Q: What surface does the binder cover?

A: It covers strands and neighbouring helices of a PqqD family protein from Microbacterium, where a hydrophobic patch is bordered by charged residues. Nothing here has been made or assayed; all structures and binding effects are computed.

Q: The target sequence is: MSIGVAPSVGVEIADDAVYAAALPDGPIIVLRDSAQLIWQEAVGRERDQAIAAIAGLTGEAEGAISGPFHAFVDELVALGLLRED
The starting antibody Fv is: VH: QVQLVQSGGEVKKPGASVKVSCKASGYTFSEYPISWVRQAPGQGLEWMGWILDALRKTNYEQKFQGRVTMTTDTSTGTAYMELRSLTSDDTAVYYCARDHESDDGIDYHGILGVWGQGTTVTVSS VL: DIQLTQSPDSLAVSLGERATINCKSSQSLSYGTSQKQFLAWYQQKPGQPPKLLIYWASTRQSGVPDRFSGSGSGTDFTLTISSLQAEDVAVYYCQQYLSDPLTFGGGTKVDIK

The two are predicted to dock like this:
């Protein structure tokens, strides 16, 4: 299942952050640092593929990434900002 | 150390405008929304809107649409709030506030973690 | 718009006793299937700006004494000061951040009895 931006979510990508909001009046979040990286590598990929991509970019072991990665995606899906197809 | 330092108090006549400044330091100014909140004497807190420098975006509370303009100067890290067509009902302390910053890089807008000292605006004839 | 109603408007509590402040929202402050509650509490002492105490209904901001605790979910929330100190004399505000416009409760003034 591939991770995508949920319907009716606005996303703005700046140099050092991702800004996401459930339109029109839902929660607004700002993603920086590792959270920004997780978002950018997750959208358009399956979870395992995104974890592998992050590991390649950071040099971190996949085992160290997977827990935080799954927690991140699970919460944003719960907030209706991400979906999995 | 994150700080928000506001301009000094002002006395205005009805019909005039006021522009309050909020000088930010200790963080990357452009990345965090700045909210403006006012408090009339003896009253509660009233959110007026926010501005986000990085996206050049504002969102104003409906009550202030058409009377308020929020701007930033990125080079100085300063936010401004201008309120036009003042009446005595606009007498208040005006605060700027920045969103709370988390340790995990996931920040939710609207948790007002850092506040300026406030700027008293008095509107009298 | 989400309205927040605080009660009581004021209360007087003896030093060392418990103070309890209630905040009721006109609609649930959760979103989607998340367990997060989009509610914050602020303390404001005379002549000072508000200070963030609690967010997510129950998470204490760094530096806030553990005598301050928050609880509640959905529409009903409580701030508790377990043992009131002299420096806790202030006005307390709840605030929702689920959606713009951000809105505050009317405030609760806490005094020493």
């Amino acid at each position: 299942m591939s991770i995508g931006v949920a319907p009716s979510v606005g996303v703005e990508i700046a140099d050092d952050a991702v800004y996401a909001a459930a339109l029109p009046d839902g929660p607004i979040i700002v993603l920086r640092d590792s959270a920004q990286l997780i978002w950018q590598e997750a959208v358009g990929r399956e979870r395992d593929q995104a974890i592998a991509a992050i590991a390649g970019l950071t040099g971190e072991a996949e085992g160290a990434i997977s827990g935080p990665f799954h927690a991140f995606v699970d919460e944003l899906v719960a907030l209706g900002l991400l979906r999995e197809d | 150390q994150v700080q928000l330092v506001q301009s000094g108090g002002e006395v205005k006549k009805p019909g005039a405008s006021v522009k309050v400044s909020c000088k930010a330091s200790g963080y990357t100014f452009s990345e965090y929304p700045i909210s403006w909140v006012r408090q009339a004497p003896g009253q509660g807190l009233e959110w007026m809107g926010w501005i986000l420098d990085a996206l050049r975006k504002t969102n104003y509370e409906q009550k202030f649409q058409g009377r308020v303009t929020m701007t930033t100067d990125t080079s100085t890290g300063t936010a401004y709030m201008e309120l036009r067509s003042l009446t005595s009902d606009d007498t208040a302390v005006y605060y700027c506030a920045r969103d709370h910053e988390s340790d995990d890089g996931i920040d939710y807008h609207g948790i007002l973690g850092v506040w300026g000292q406030g700027t008293t605006v008095t509107v009298s004839s | 718009d989400i309205q927040l109603t605080q009660s009581p408007d004021s209360l007087a509590v003896s030093l060392g006793e418990r103070a309890t402040i209630n905040c009721k929202s006109s609609q649930s402050l959760s979103y989607g299937t998340s367990q997060k509650q989009f509610l914050a509490w602020y303390q404001q002492k005379p002549g000072q700006p508000p200070k963030l105490l609690i967010y997510w209904a129950s998470t204490r901001q760094s530096g806030v004494p553990d005598r301050f605790s928050g609880s509640g979910s959905g529409t009903d929330f409580t701030l508790t000061i377990s043992s009131l100190q002299a420096e806790d004399v202030a006005v307390y505000y709840c605030q929702q951040y689920l959606s713009d416009p951000l809105t505050f409760g009317g405030g609760t003034k806490v005094d020493i009895k």
How are residues named?

A: HC and LC mark the binder's heavy and light chains, each numbered sequentially; unprefixed residues are the target's. HC CDR3 runs along the backbone from I28 to R32, HC CDR2 meets Y19, and LC CDR1 lies against P27 and L79.

Q: The first trial is HC I106Y + LC Y31R + LC D100F. HC I106 contacts L31, A35 and F72; LC Y31 contacts A22, P27 and L79; LC D100 grazes D25 and I28. Is this expected to enhance or reduce affinity?

A: Expected to do neither. The tyrosine adds I29 and a hydrogen bond to E75, while the phenylalanine meets I28 and D25's backbone. The arginine bonds to L79's backbone but loses A22, so gains and losses may cancel. The starting design remains the current lead.

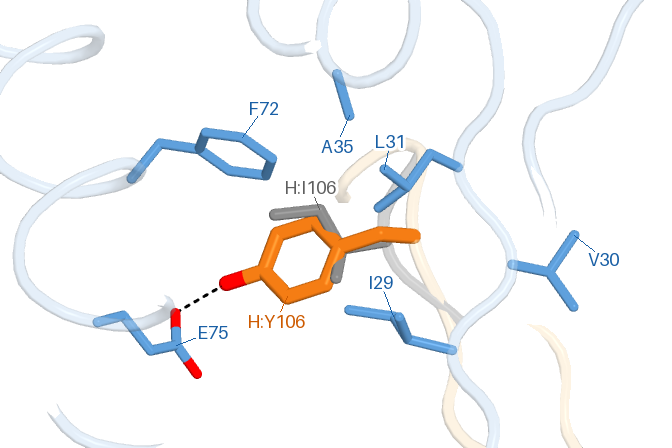
HC I106Y beside L31, F72 and E75, with the old side chain gray, the new one orange and target residues blue. In every panel, a dashed line is a polar contact in that particular model; a bond that most other predictions lack is treated as absent in the text.

Q: Is the interaction likely to be reinforced by LC Y31F alone, at that contact with A22, P27 and L79?

A: No, likely left as is. Phenylalanine keeps those partners and adds G26, suggesting the hydroxyl is dispensable.

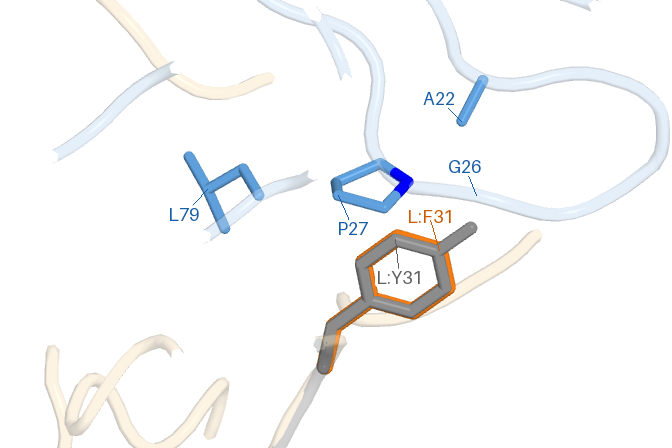
LC Y31F with A22, G26, P27 and L79.

Q: Next is HC A54E + LC Y31H + LC Q37N. HC A54 rests on Y19, LC Y31 on A22, P27 and L79, and LC Q37 has no stable partner. Worth keeping for binding?

A: Not especially; predicted binding barely changes. The glutamate meets A14 and hydrogen-bonds to Y19, the histidine loses A22, and the asparagine stays unengaged. LC position 31 seems tolerant, with every variant retaining P27 and L79.

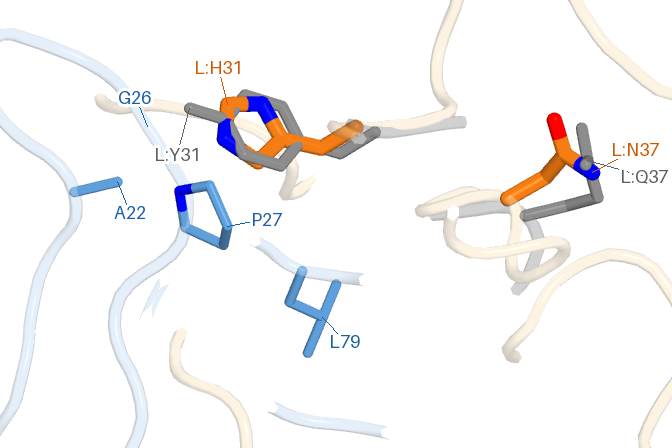
LC Y31H + LC Q37N, with A22, P27 and L79 shown.

Q: HC L52 and HC A54 touch Y19, and HC Y108 touches I29 and L79. Could HC L52I + HC A54R + HC Y108F give a tighter hold?

A: Yes, a tighter hold is predicted, and this becomes the current lead. The isoleucine and phenylalanine keep their predecessors' partners, while the arginine lies against A14 and Y19 and forms a salt bridge with D16. That charge pairing is a plausible contributor, though no change is isolated.

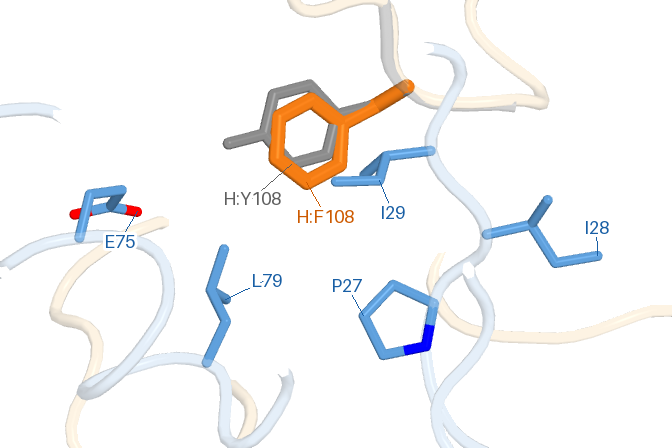
HC Y108F near I29 and L79.

Q: HC F108 sits on I29 and L79, LC G32 skims A78, and LC S99 touches D25. Does HC F108E + LC G32I + LC S99K improve recognition?

A: No, predicted recognition worsens greatly. The lysine gains a salt bridge with D25, and the isoleucine remains peripheral. The glutamate loses L79 and puts negative charge on a hydrophobic patch near E75, probably the main cost.

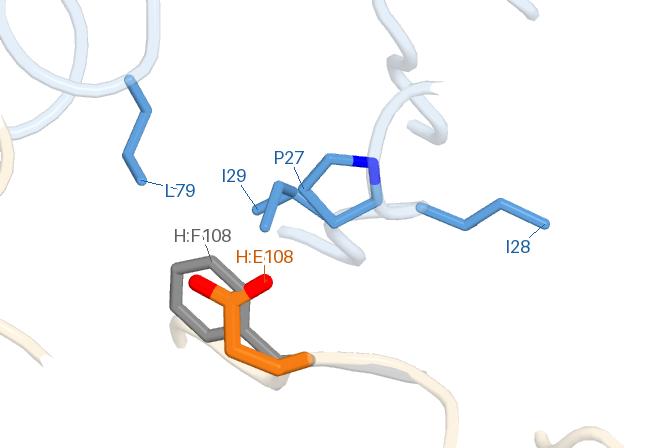
HC F108E with P27, I28, I29 and L79.

Q: LC T33 hydrogen-bonds to A78's backbone through both its backbone and side chain. Tighter or looser after LC T33S?

A: Neither, really, in the model. Only the backbone bond survives, so the side-chain bond appears to add little.

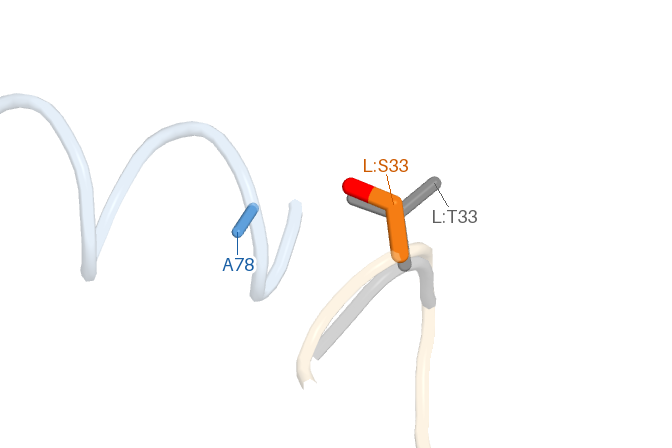
LC T33S next to A78.

Q: HC E101 and HC D107 form salt bridges with R32, HC D107 also pairs with V30's backbone, and HC I106 contacts L31 and F72. Should HC E101D + HC I106Y + HC D107L enhance or reduce affinity?

A: Expected to reduce it. The new aspartate still pairs with R32, and the tyrosine, tolerated earlier, adds I29 and A35. Leucine keeps the V30 backbone bond but cannot form a salt bridge, making it the likeliest cause.

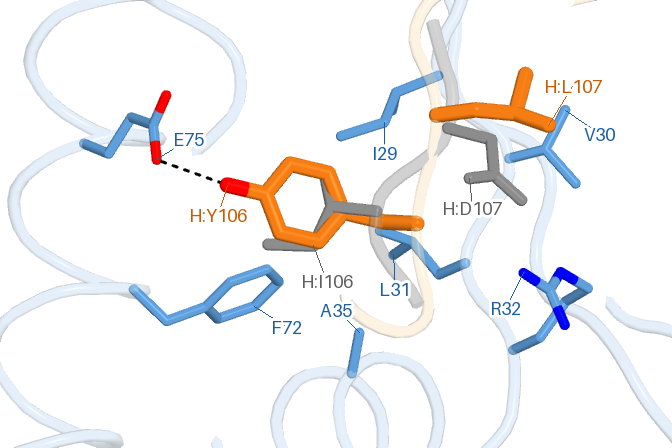
HC I106Y + HC D107L among V30, L31, R32 and F72.

Q: HC E101Q + HC D104H + HC D107Y replaces those acidic partners of R32, plus an aspartate that brushes S34 and A35. Is the interaction likely to be reinforced?

A: No, likely undermined severely. The glutamine disengages, the histidine remains marginal, and the tyrosine lies against V30 and R32. Such packing apparently cannot replace the salt bridges.

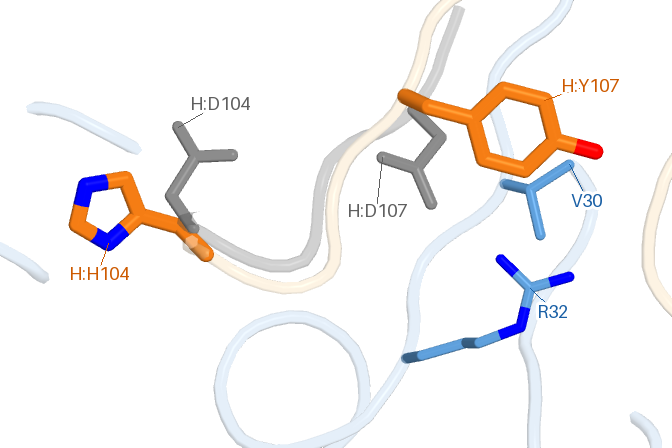
HC D107Y + HC D104H, with V30 and R32 shown.

Q: HC P33 only just reaches V30. Would HC P33V be worth keeping?

A: Not especially; computed binding hardly moves. Valine makes no lasting contact. R32 loses its salt bridge with HC E101 and gains one with HC E31, hinting that this partner is replaceable.

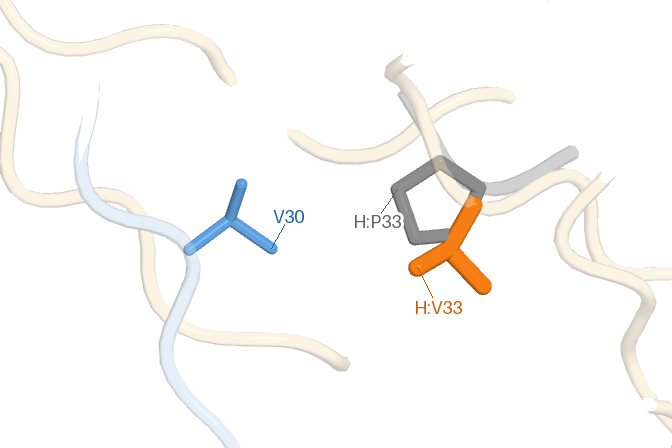
HC P33V near V30.

Q: HC S102 hydrogen-bonds to R32 through its backbone. Could HC S102A tighten the hold?

A: No, the predicted hold stays similar. Alanine keeps that bond, which needs no hydroxyl.

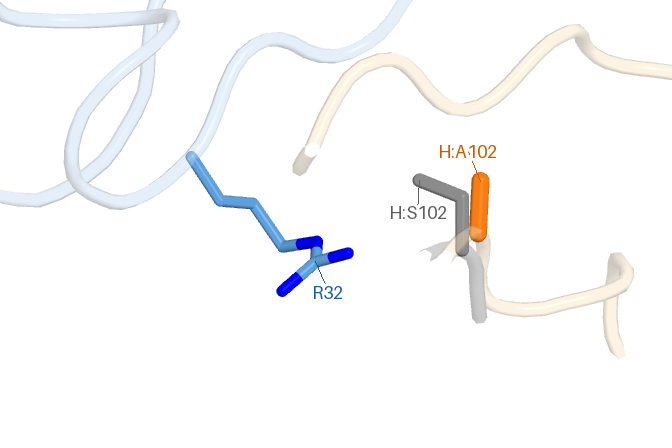
HC S102A beside R32.

Q: HC E31 bonds to Y19 through its backbone and lies against D16, a like charge. Does HC E31T improve recognition?

A: Yes, predicted recognition improves, making this the current lead. Threonine keeps the Y19 bond, hydrogen-bonds to D16 and touches R32. Swapping repulsion for a hydrogen bond probably explains the gain.

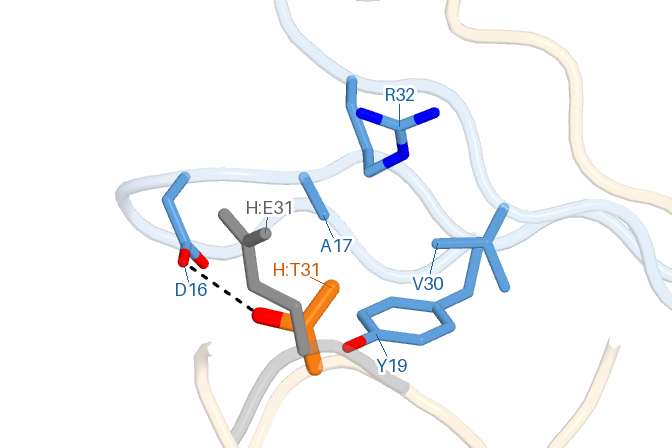
HC E31T with D16, Y19 and R32.

Q: HC I52 touches Y19, HC F108 touches I29 and L79, and HC H109 lies on I28 and pairs with its backbone. Tighter or looser after HC I52Y + HC F108V + HC H109W?

A: Looser, by prediction. The tyrosine hydrogen-bonds to Y19, and the tryptophan reaches Y19 while keeping I28. However, valine falls short of L79 and HC L55 loses Y19, so both lost packing and crowding may contribute.

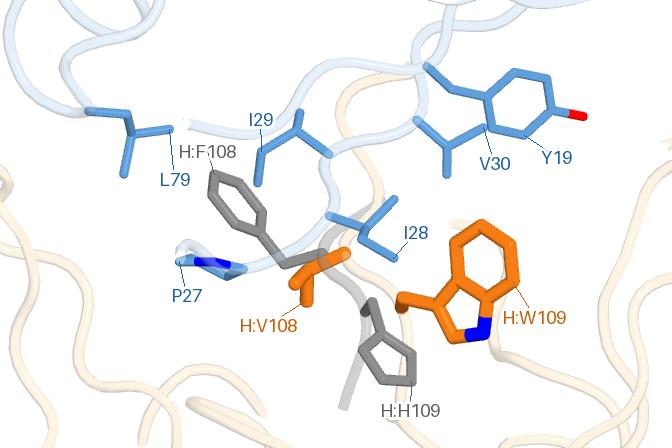
HC F108V + HC H109W with Y19, I28, I29 and L79.

Q: HC R54 contacts A14, Y19 and D16; HC I106 contacts L31 and F72; LC D100 bonds to D25's backbone. Is HC R54Y + HC I106R + LC D100M expected to enhance or reduce affinity?

A: Expected to reduce it sharply. The tyrosine keeps only A14, and the methionine disengages. The new arginine pairs with E75 but brings charge against L31 and F72. That mismatch and the lost D16 salt bridge are both plausible causes.

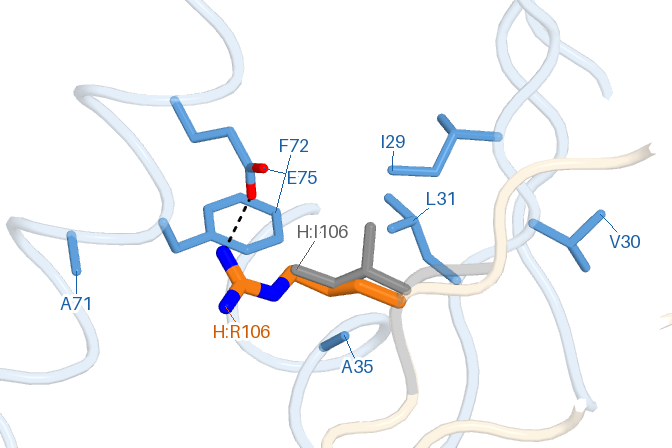
HC I106R among L31, F72 and E75.

Q: HC E101 and HC D107 pair with R32, while LC S34 touches L79 and bonds to A78's backbone. Is HC E101P + HC D107H + LC S34V likely to reinforce the interaction?

A: No, likely undermined badly. Proline loses contact, histidine holds only V30, and valine keeps its packing but loses the A78 bond. Stripping R32 of these acidic partners again looks costly.

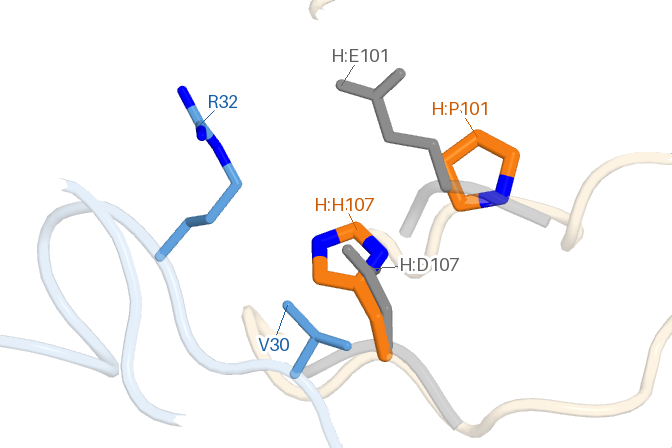
HC D107H + HC E101P with V30 and R32.

Q: HC P33 grazes V30, HC H109 holds I28, and LC K36 forms a salt bridge with E75. Would HC P33F + HC H109L + LC K36D be worth keeping?

A: Yes, predicted binding improves, and this becomes the current lead. Phenylalanine spans Y19, I28 and V30, perhaps filling space that proline and valine leave open. Leucine preserves the I28 packing and backbone bond. The aspartate faces a like charge in E75, so it may merely be tolerated; no change is isolated.

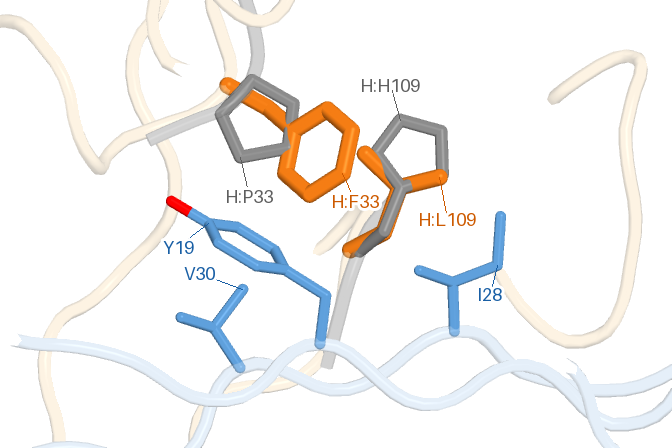
HC P33F + HC H109L against Y19, I28 and V30.

Q: Which design is best overall?

A: That one, predicted to bind far better than the start, with a confidently modelled interface. It carries HC E31T + HC P33F + HC L52I + HC A54R + HC Y108F + HC H109L + LC K36D.

Its sequence is: VH: QVQLVQSGGEVKKPGASVKVSCKASGYTFSTYFISWVRQAPGQGLEWMGWIIDRLRKTNYEQKFQGRVTMTTDTSTGTAYMELRSLTSDDTAVYYCARDHESDDGIDFLGILGVWGQGTTVTVSS VL: DIQLTQSPDSLAVSLGERATINCKSSQSLSYGTSQDQFLAWYQQKPGQPPKLLIYWASTRQSGVPDRFSGSGSGTDFTLTISSLQAEDVAVYYCQQYLSDPLTFGGGTKVDIK

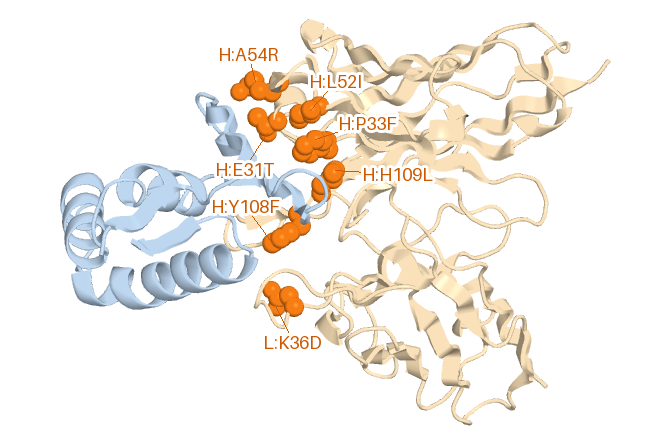
The final complex, with the target pale blue, the binder pale orange and side chains that differ from the start as orange spheres.

Q: What does this target want from a binder?

A: The predictions favor HC CDR3 pairing with the backbone of I28, V30 and R32, with aspartate at HC 107 facing R32. Around it they favor hydrophobic side chains: HC 106 against L31 and F72, an aromatic at HC 108 spanning I29 and L79, and, less certainly, phenylalanine at HC 33 and leucine at HC 109 over I28. Near D16, they favor neutral threonine at HC 31 and probably arginine at HC 54. LC 31 covers P27 and L79 but accepts varied side chains.

They disfavor charge at HC 106 or HC 108, a small side chain at HC 108, an acid at HC 31, and loss of the HC D107 salt bridge, although most of this is inferred from combined changes.